Variants of an antibody Fv against a Streptomyces CdiI immunity protein

The starting design is an antibody Fv modelled against a CdiI immunity protein domain-containing protein from Streptomyces, with both of its chains on the target.

Target sequence: MAVPHEDLVQMITDILSPKAAVRDRAADTTTDLTSSYSEEDVRVLVRALAAAAALESNQSALEAQLHAISEIDVTGLAHPDDFYYLRQINRETLPEQLEEYLRDLFEE

Starting design: VH: QVQLVQSGAEVKKPGASVKVSCKASGYTFTEYIMNWVRQAPGQGLEWMGEIGPGLGDAYYDEKFQGRVTMTRDTSISTAYMELSRLRSDDTAVYYCARGKNILYDALLYWGQGTTVTVSS VL: DIQMTQSPSFLSASVGDRVTITCRASQSISSYLAWYQQKPEKAPKRLIYKASSLESGVPSRFSGSGSGTEFTLTISSLQPEDFATYYCQQYLRLPETFGQGTKLEIK

Here is the predicted structure of the unmutated complex.
Amino acid sequence: MAVPHEDLVQMITDILSPKAAVRDRAADTTTDLTSSYSEEDVRVLVRALAAAAALESNQSALEAQLHAISEIDVTGLAHPDDFYYLRQINRETLPEQLEEYLRDLFEE
Amino acid sequence: QVQLVQSGAEVKKPGASVKVSCKASGYTFTEYIMNWVRQAPGQGLEWMGEIGPGLGDAYYDEKFQGRVTMTRDTSISTAYMELSRLRSDDTAVYYCARGKNILYDALLYWGQGTTVTVSS
Amino acid sequence: DIQMTQSPSFLSASVGDRVTITCRASQSISSYLAWYQQKPEKAPKRLIYKASSLESGVPSRFSGSGSGTEFTLTISSLQPEDFATYYCQQYLRLPETFGQGTKLEIK
Repeated sequence: MAVPHEDLVQMITDILSPKAAVRDRAADTTTDLTSSYSEEDVRVLVRALAAAAALESNQSALEAQLHAISEIDVTGLAHPDDFYYLRQINRETLPEQLEEYLRDLFEE
Repeated sequence: QVQLVQSGAEVKKPGASVKVSCKASGYTFTEYIMNWVRQAPGQGLEWMGEIGPGLGDAYYDEKFQGRVTMTRDTSISTAYMELSRLRSDDTAVYYCARGKNILYDALLYWGQGTTVTVSS
Repeated sequence: DIQMTQSPSFLSASVGDRVTITCRASQSISSYLAWYQQKPEKAPKRLIYKASSLESGVPSRFSGSGSGTEFTLTISSLQPEDFATYYCQQYLRLPETFGQGTKLEIK
């Protein structure tokens, strides 16, 4: 099952918006449709969310992005390399709740 | 069991390039980041960079930026490191290495090393 | 980039001694530090990850401690097979970086 192509393109556009409020809402919206995503949809969305998170300076948007990645990862359809850009996040400065998302994804 | 088997020793002249291969087995190649580390004779370990073999994205230490290219061929589970415009101080053993998990992981599995000698 | 500085660079010790090797990071790396043992003409072997977690199969005489910028590797009773070079590594931020190494020799 898959999300219509036009809808996926719009979701990615909003995830990468120059406006923090749009990025925040877009990340939250991705969690509404998790049962509908194909493997390809999951991979593209996780990559887009990870790229947005890597560059994110707005804490509310960052929380939304990390939460969305965590929720979408429950599908089991993401591949390890889809998370790659999360390596660029400075974990030293994250609030504990946000750092926990990264711990769940990365640590032994 | 995870194995990383590297290509054989190379002798090169200054100005040449070298391409070292690392064939992976015992795991799903595209699920783990591959790292390259070198060690000059009598010296310490030096991290060069990494590649995510699924997408093929790479990150290089600034010291090697512009001279190193890391690639892979997923059909044969093989990673490559190419270093160009070689100098005598590039003489080293080159290792590929992989962590135990997917990201932010210290290196657990190492190849046997490939000796590259650069001399005139 | 985060610089990792080990001390000492060389250590001479006898079988049975307690030895301590230190590693200092130029900025906080939380607990994202690993320790490696390397013997001549061999690839490094990971001993410890996450500052204090002992790798499976590594003898309990090895231990790691520290967080932030200061870390130690301790061998509680040195054995003949422990004579090697030891490296620390931070893996919190790219580029990952190693300490310069500590060569442990038999006295």

Numbering is sequential along each chain, and binder residues are marked heavy or light. In CDR-H3, heavy L103 and Y104 cover a patch formed by target F83, Y84, R87, R91 and F106. Heavy E50 and light E96 form salt bridges with target R87, while CDR-H2 lies beside target R47 and D81. The light chain also pairs basic side chains with target E92, E107 and E108.

Nothing here is measured in a laboratory: the structures are predicted, and each effect is judged by the prediction model's score for the interface. Each variant is built on the current lead, initially the starting design, and compared with it.

1. Light L94W enlarges a CDR-L3 leucine that rests against target R87. The variant is inferior by the score, and the leucine stays. The model cannot place this Fv reliably, so it is only an inference that an indole is too bulky beside the arginine.

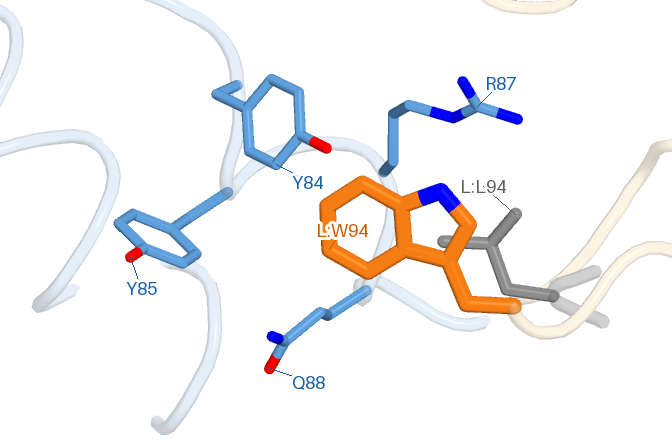
Light L94W near target Y84, Y85, R87 and Q88, with the old side chain in gray, the new one in orange and target residues in blue. Each close-up shows one of several predicted models, with close polar atoms joined by dashes; the text goes by what most predictions agree on, which may be fewer bonds.

2. Heavy L103Y, Y104G and D105Y are combined with light S28V. Heavy L103 and Y104 cover the patch around target R87 and F106, heavy D105 sits near the like-charged target E108, and light S28 grazes target E92. The variant is predicted to bind worse and is set aside. No dependable pose emerges. Removing the ring at heavy 104 is a plausible cost, but it cannot be separated from the other mutations.

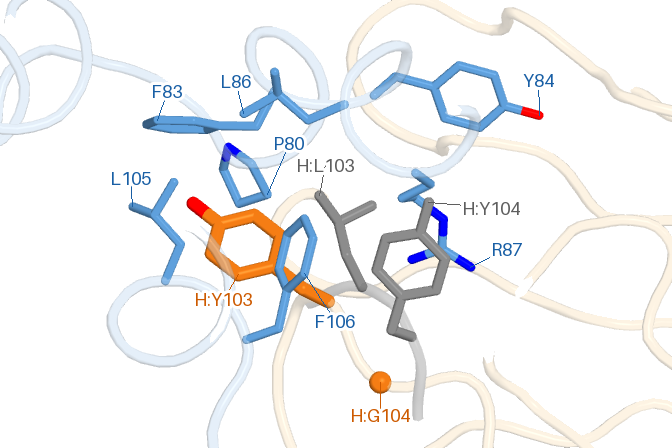
Heavy L103Y and Y104G, with target residues including F83, Y84, R87 and F106.

3. Heavy Y104F removes the hydroxyl from a tyrosine that hydrogen-bonds to the backbone of target L86 and R87 and lies against target R87, R91 and F106. The score is essentially unchanged, so the starting design remains the current lead. Phenylalanine loses the hydrogen bonds but packs against target L86, R87, R91 and F106, suggesting that the ring matters more than the hydroxyl.

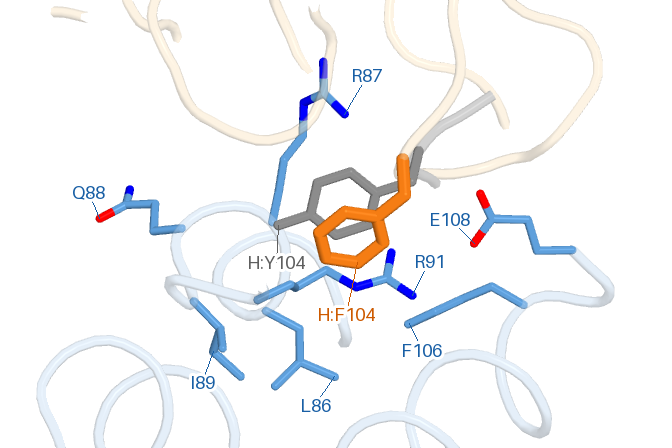
Heavy Y104F, with target residues including L86, R87, R91 and F106.

4. Heavy Y104W replaces the same tyrosine, with its backbone hydrogen bonds and ring packing, by a larger aromatic residue. The modelled interface improves greatly, and this variant becomes the current lead. Tryptophan contacts target L86, R87, R91, L102 and F106. Light Y91 and L92 gain backbone hydrogen bonds to target R87, while heavy E50 loses its salt bridge to that residue. The broader indole probably fills the space between the hydrophobic residues and the arginine stems more completely.

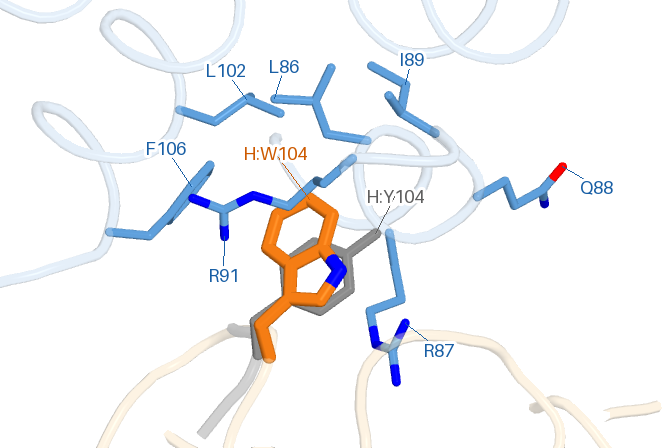
Heavy Y104W among target L86, R87, R91, L102 and F106.

5. Heavy P53A and G56M accompany light Y32W and K50E. Both heavy residues have marginal contact with target D81, light Y32 hydrogen-bonds to target R91 and E107, and light K50 forms a salt bridge with target E107. Predicted binding is far worse, and none of the mutations is kept. The placement of the Fv is uncertain. A glutamate facing target E107 could turn attraction into repulsion, although the other mutations may also contribute.

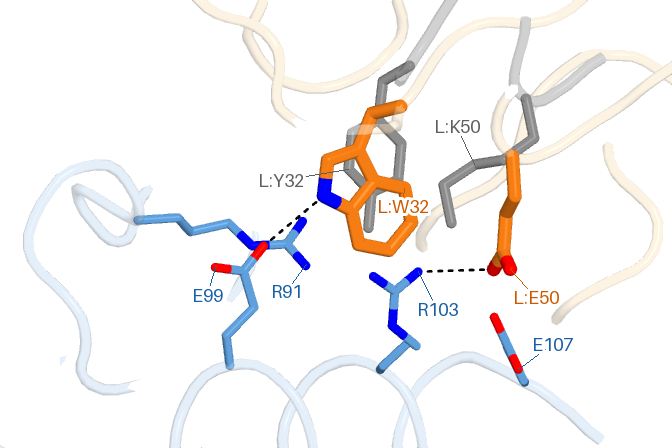
Light Y32W and K50E beside target R91, E99, R103 and E107.

6. Light S28Y changes a CDR-L1 serine that touches and hydrogen-bonds to target E92. The modelled interface deteriorates, so serine is retained. Tyrosine only brushes the glutamate, which suggests that a short polar side chain suits this spacing. Farther away, heavy D57 gains packing with target Y85, but CDR-H2 loses contacts with target D81 and Y84.

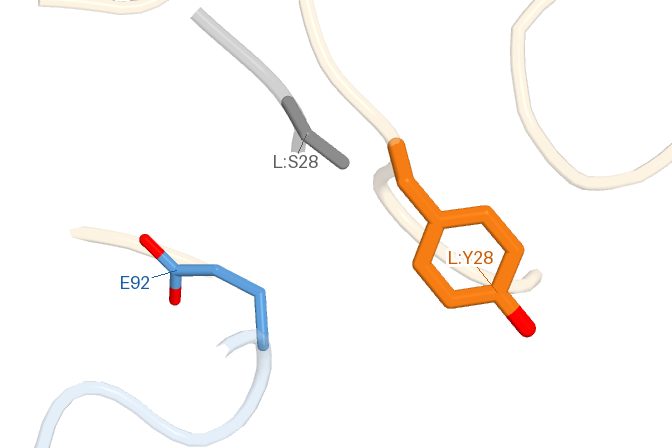
Light S28Y beside target E92.

7. Light L92Y alters a CDR-L3 leucine that lies against target R91 and makes a backbone hydrogen bond to target R87. The variant scores about level with the current lead and is not adopted. Tyrosine keeps the packing and hydrogen-bonds to the backbone of target E92 instead. Gains and losses may cancel: for example, heavy E50 regains its salt bridge with target R87, while light S28 loses its hydrogen bond to target E92.

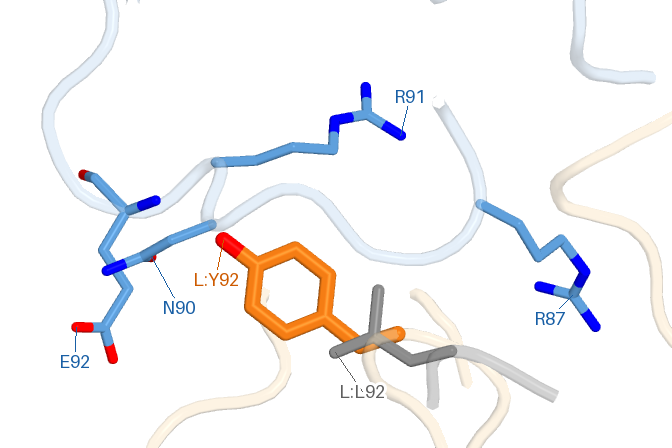
Light L92Y with target R87, N90, R91 and E92.

8. Heavy N101S shortens a CDR-H3 residue that only skims target F106 and E108. Predicted binding is much the same, and asparagine stays. Serine also just reaches target F106, so neither side chain appears to contribute much.

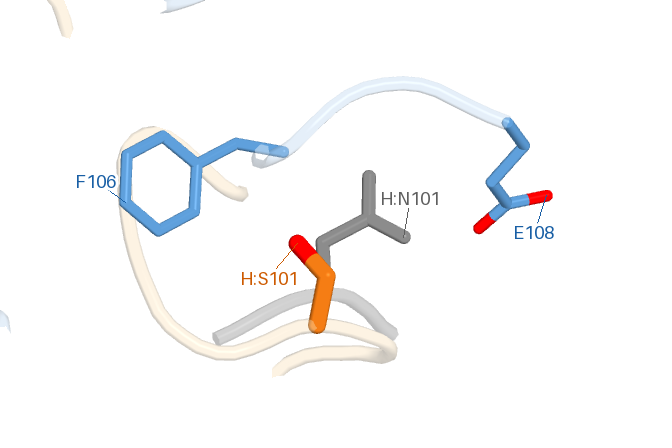
Heavy N101S near target F106 and E108.

9. Heavy G54Y adds a ring to a CDR-H2 glycine that makes a backbone hydrogen bond to target D81. This variant is superior by the score and becomes the current lead. Tyrosine preserves that bond and packs against target R43 and H79, probably using surface that glycine cannot reach. Elsewhere, light Y32 gains packing with target R91 and a hydrogen bond to target E99, while heavy E31 and D57 lose packing with target P80 and Y84, respectively.

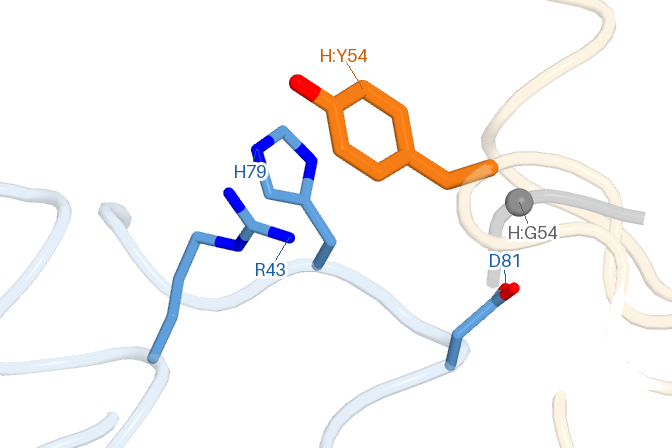
Heavy G54Y with target R43, H79 and D81.

10. Light I29S puts a small polar residue in place of a CDR-L1 isoleucine that scarcely reaches target E92. The modelled interface holds steady, and the mutation is not carried forward. Serine has no consistent target contact, as expected of a peripheral position.

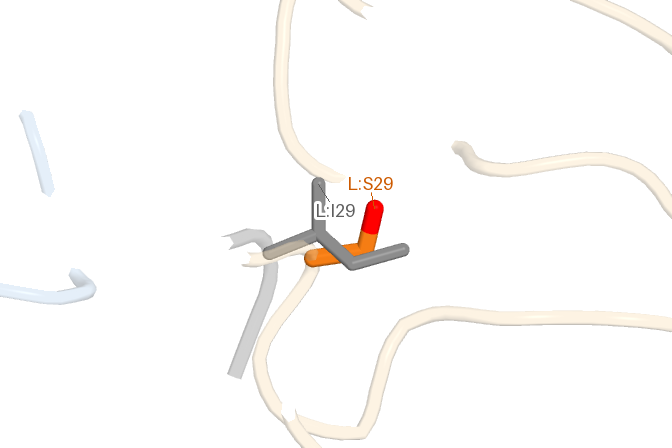
Light I29S, with no target residue close enough to be drawn.

11. Heavy P53F replaces a CDR-H2 proline in slight contact with target D81. By the score the variant is far inferior, and proline is kept. Phenylalanine packs against target D81, and heavy E31 regains target P80. However, heavy Y54 loses its packing with target H79 and its backbone bond to target D81, and heavy L55 loses target R47. The proline may hold the loop in a shape that presents its neighbours well.

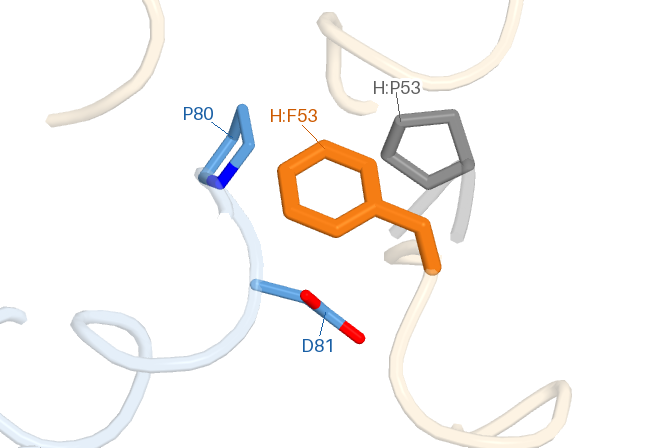
Heavy P53F beside target P80 and D81.

12. Heavy W104Y restores the starting residue where tryptophan lies against target L86, R87, R91 and F106. The modelled interface deteriorates sharply, so tryptophan remains. There is no reliable pose to inspect, but the result agrees with variant 4 and suggests that the larger ring still matters alongside heavy Y54.

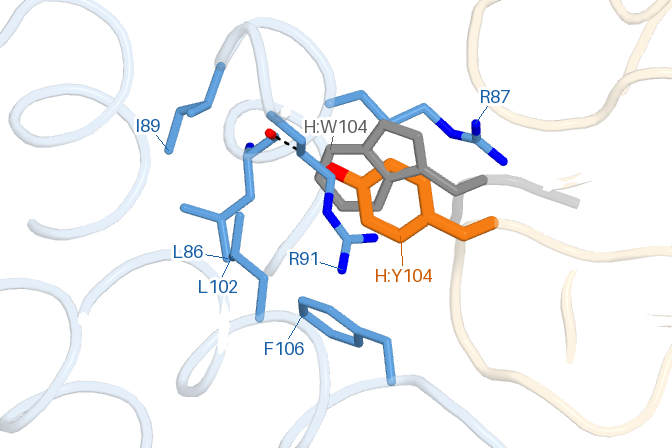
Heavy W104Y among target L86, R87, I89, R91, L102 and F106.

13. Light R93N removes the charge from a CDR-L3 residue that, in the current lead, only grazes target R87, Q88 and N90. The score shows no clear difference, and arginine is retained. Asparagine brushes target R87 and E92, and light S30 loses a backbone hydrogen bond to target E92. A positive charge seems dispensable here.

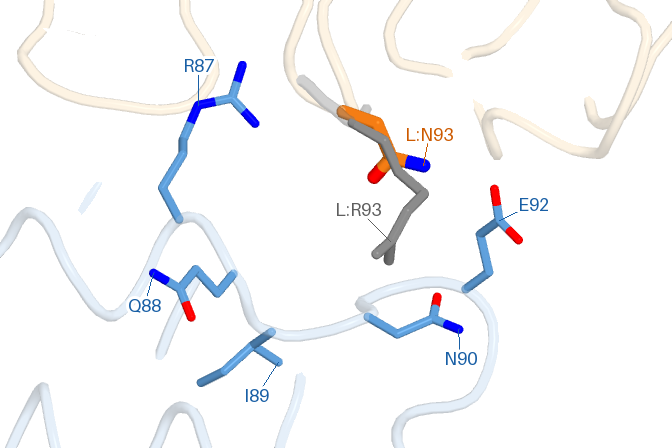
Light R93N near target R87, Q88, I89, N90 and E92.

14. Heavy E50R reverses the charge of a CDR-H2 glutamate that touches and hydrogen-bonds to target Y84. The variant is predicted to bind far worse and is discarded. The model settles on no trustworthy arrangement. A longer, positive side chain could both disturb the bond to target Y84 and repel nearby target R87.

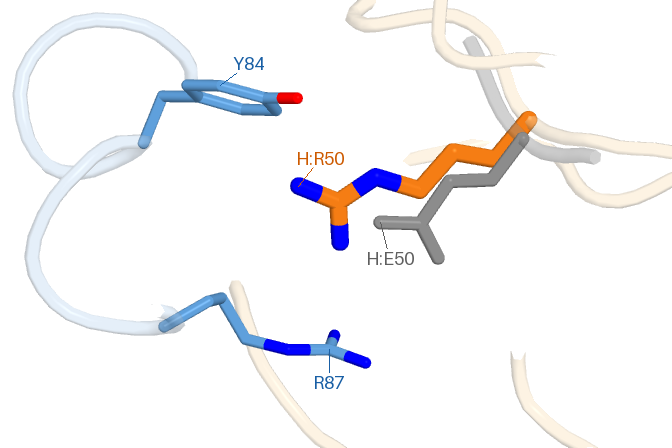
Heavy E50R beside target Y84 and R87.

15. Heavy T30V, Y54F, L55H and I102T are made together. Beforehand, heavy T30 skims target P80, and heavy I102 packs against target P80 and F106. Heavy Y54 lies on target R43 and H79, heavy L55 lies on target R47 and D81, and both make backbone hydrogen bonds to target D81. The variant is predicted to bind better and becomes the current lead. Heavy H55 keeps the leucine's contacts and adds hydrogen bonds to target R47 and D82, while heavy F54 keeps the tyrosine's contacts. Heavy V30 remains marginal, and heavy T102 packs only against target F106. Heavy E31 gains a hydrogen bond to target H79, heavy D57 a salt bridge with target R47, and heavy L103 a backbone bond to target R87. Histidine plausibly suits this charged patch better than leucine, but no variant isolates its effect.

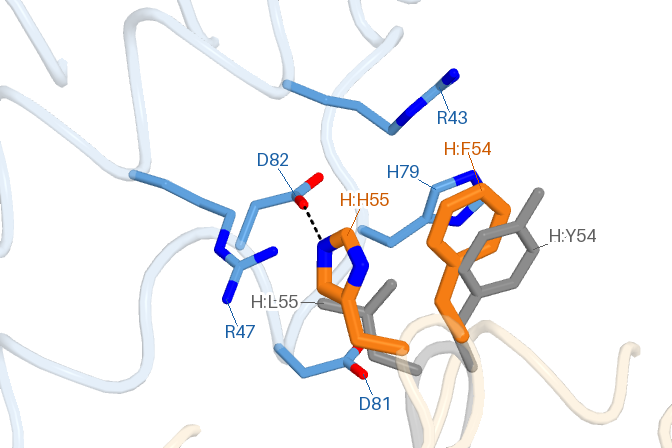
Heavy L55H and Y54F with target R43, R47, H79, D81 and D82.

Variant 15 is the best design overall, far superior to the start by the score and with a confidently predicted interface. It carries heavy T30V, G54F, L55H, I102T and Y104W, with the light chain unchanged.

Final design: VH: QVQLVQSGAEVKKPGASVKVSCKASGYTFVEYIMNWVRQAPGQGLEWMGEIGPFHGDAYYDEKFQGRVTMTRDTSISTAYMELSRLRSDDTAVYYCARGKNTLWDALLYWGQGTTVTVSS VL: DIQMTQSPSFLSASVGDRVTITCRASQSISSYLAWYQQKPEKAPKRLIYKASSLESGVPSRFSGSGSGTEFTLTISSLQPEDFATYYCQQYLRLPETFGQGTKLEIK

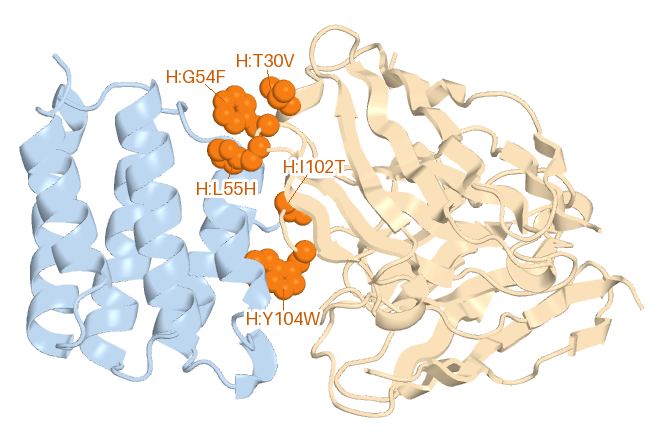
The whole final complex, with the target in pale blue, the binder in pale orange and side chains that differ from the start as orange spheres.

Against this target, the predictions favor a hydrophobic CDR-H3 tip on the patch around target F83, Y84, L86, R87, R91 and F106. Tryptophan is clearly preferred at heavy 104, next to the retained heavy L103. In CDR-H2 they favor an aromatic ring at heavy 54 against target R43 and H79, with the backbone bonds to target D81 preserved. Less certainly, they favor a hydrogen-bonding residue such as histidine at heavy 55, facing target R47 and D82.

Around these positions, the best model keeps complementary polar pairs: heavy E50 with target Y84, light E96 with target R87, light S28 with target E92, light K50 with target E107 and light R46 with target E108. The predictions argue against a smaller ring at heavy 104, arginine at heavy 50, and bulky aromatics at heavy 53, light 28 or light 94. Charge reversal at light 50 is also suspect, though tested only in combination. The mutations tried at heavy 101 and light 29, 92 and 93 are tolerated but bring no predicted gain.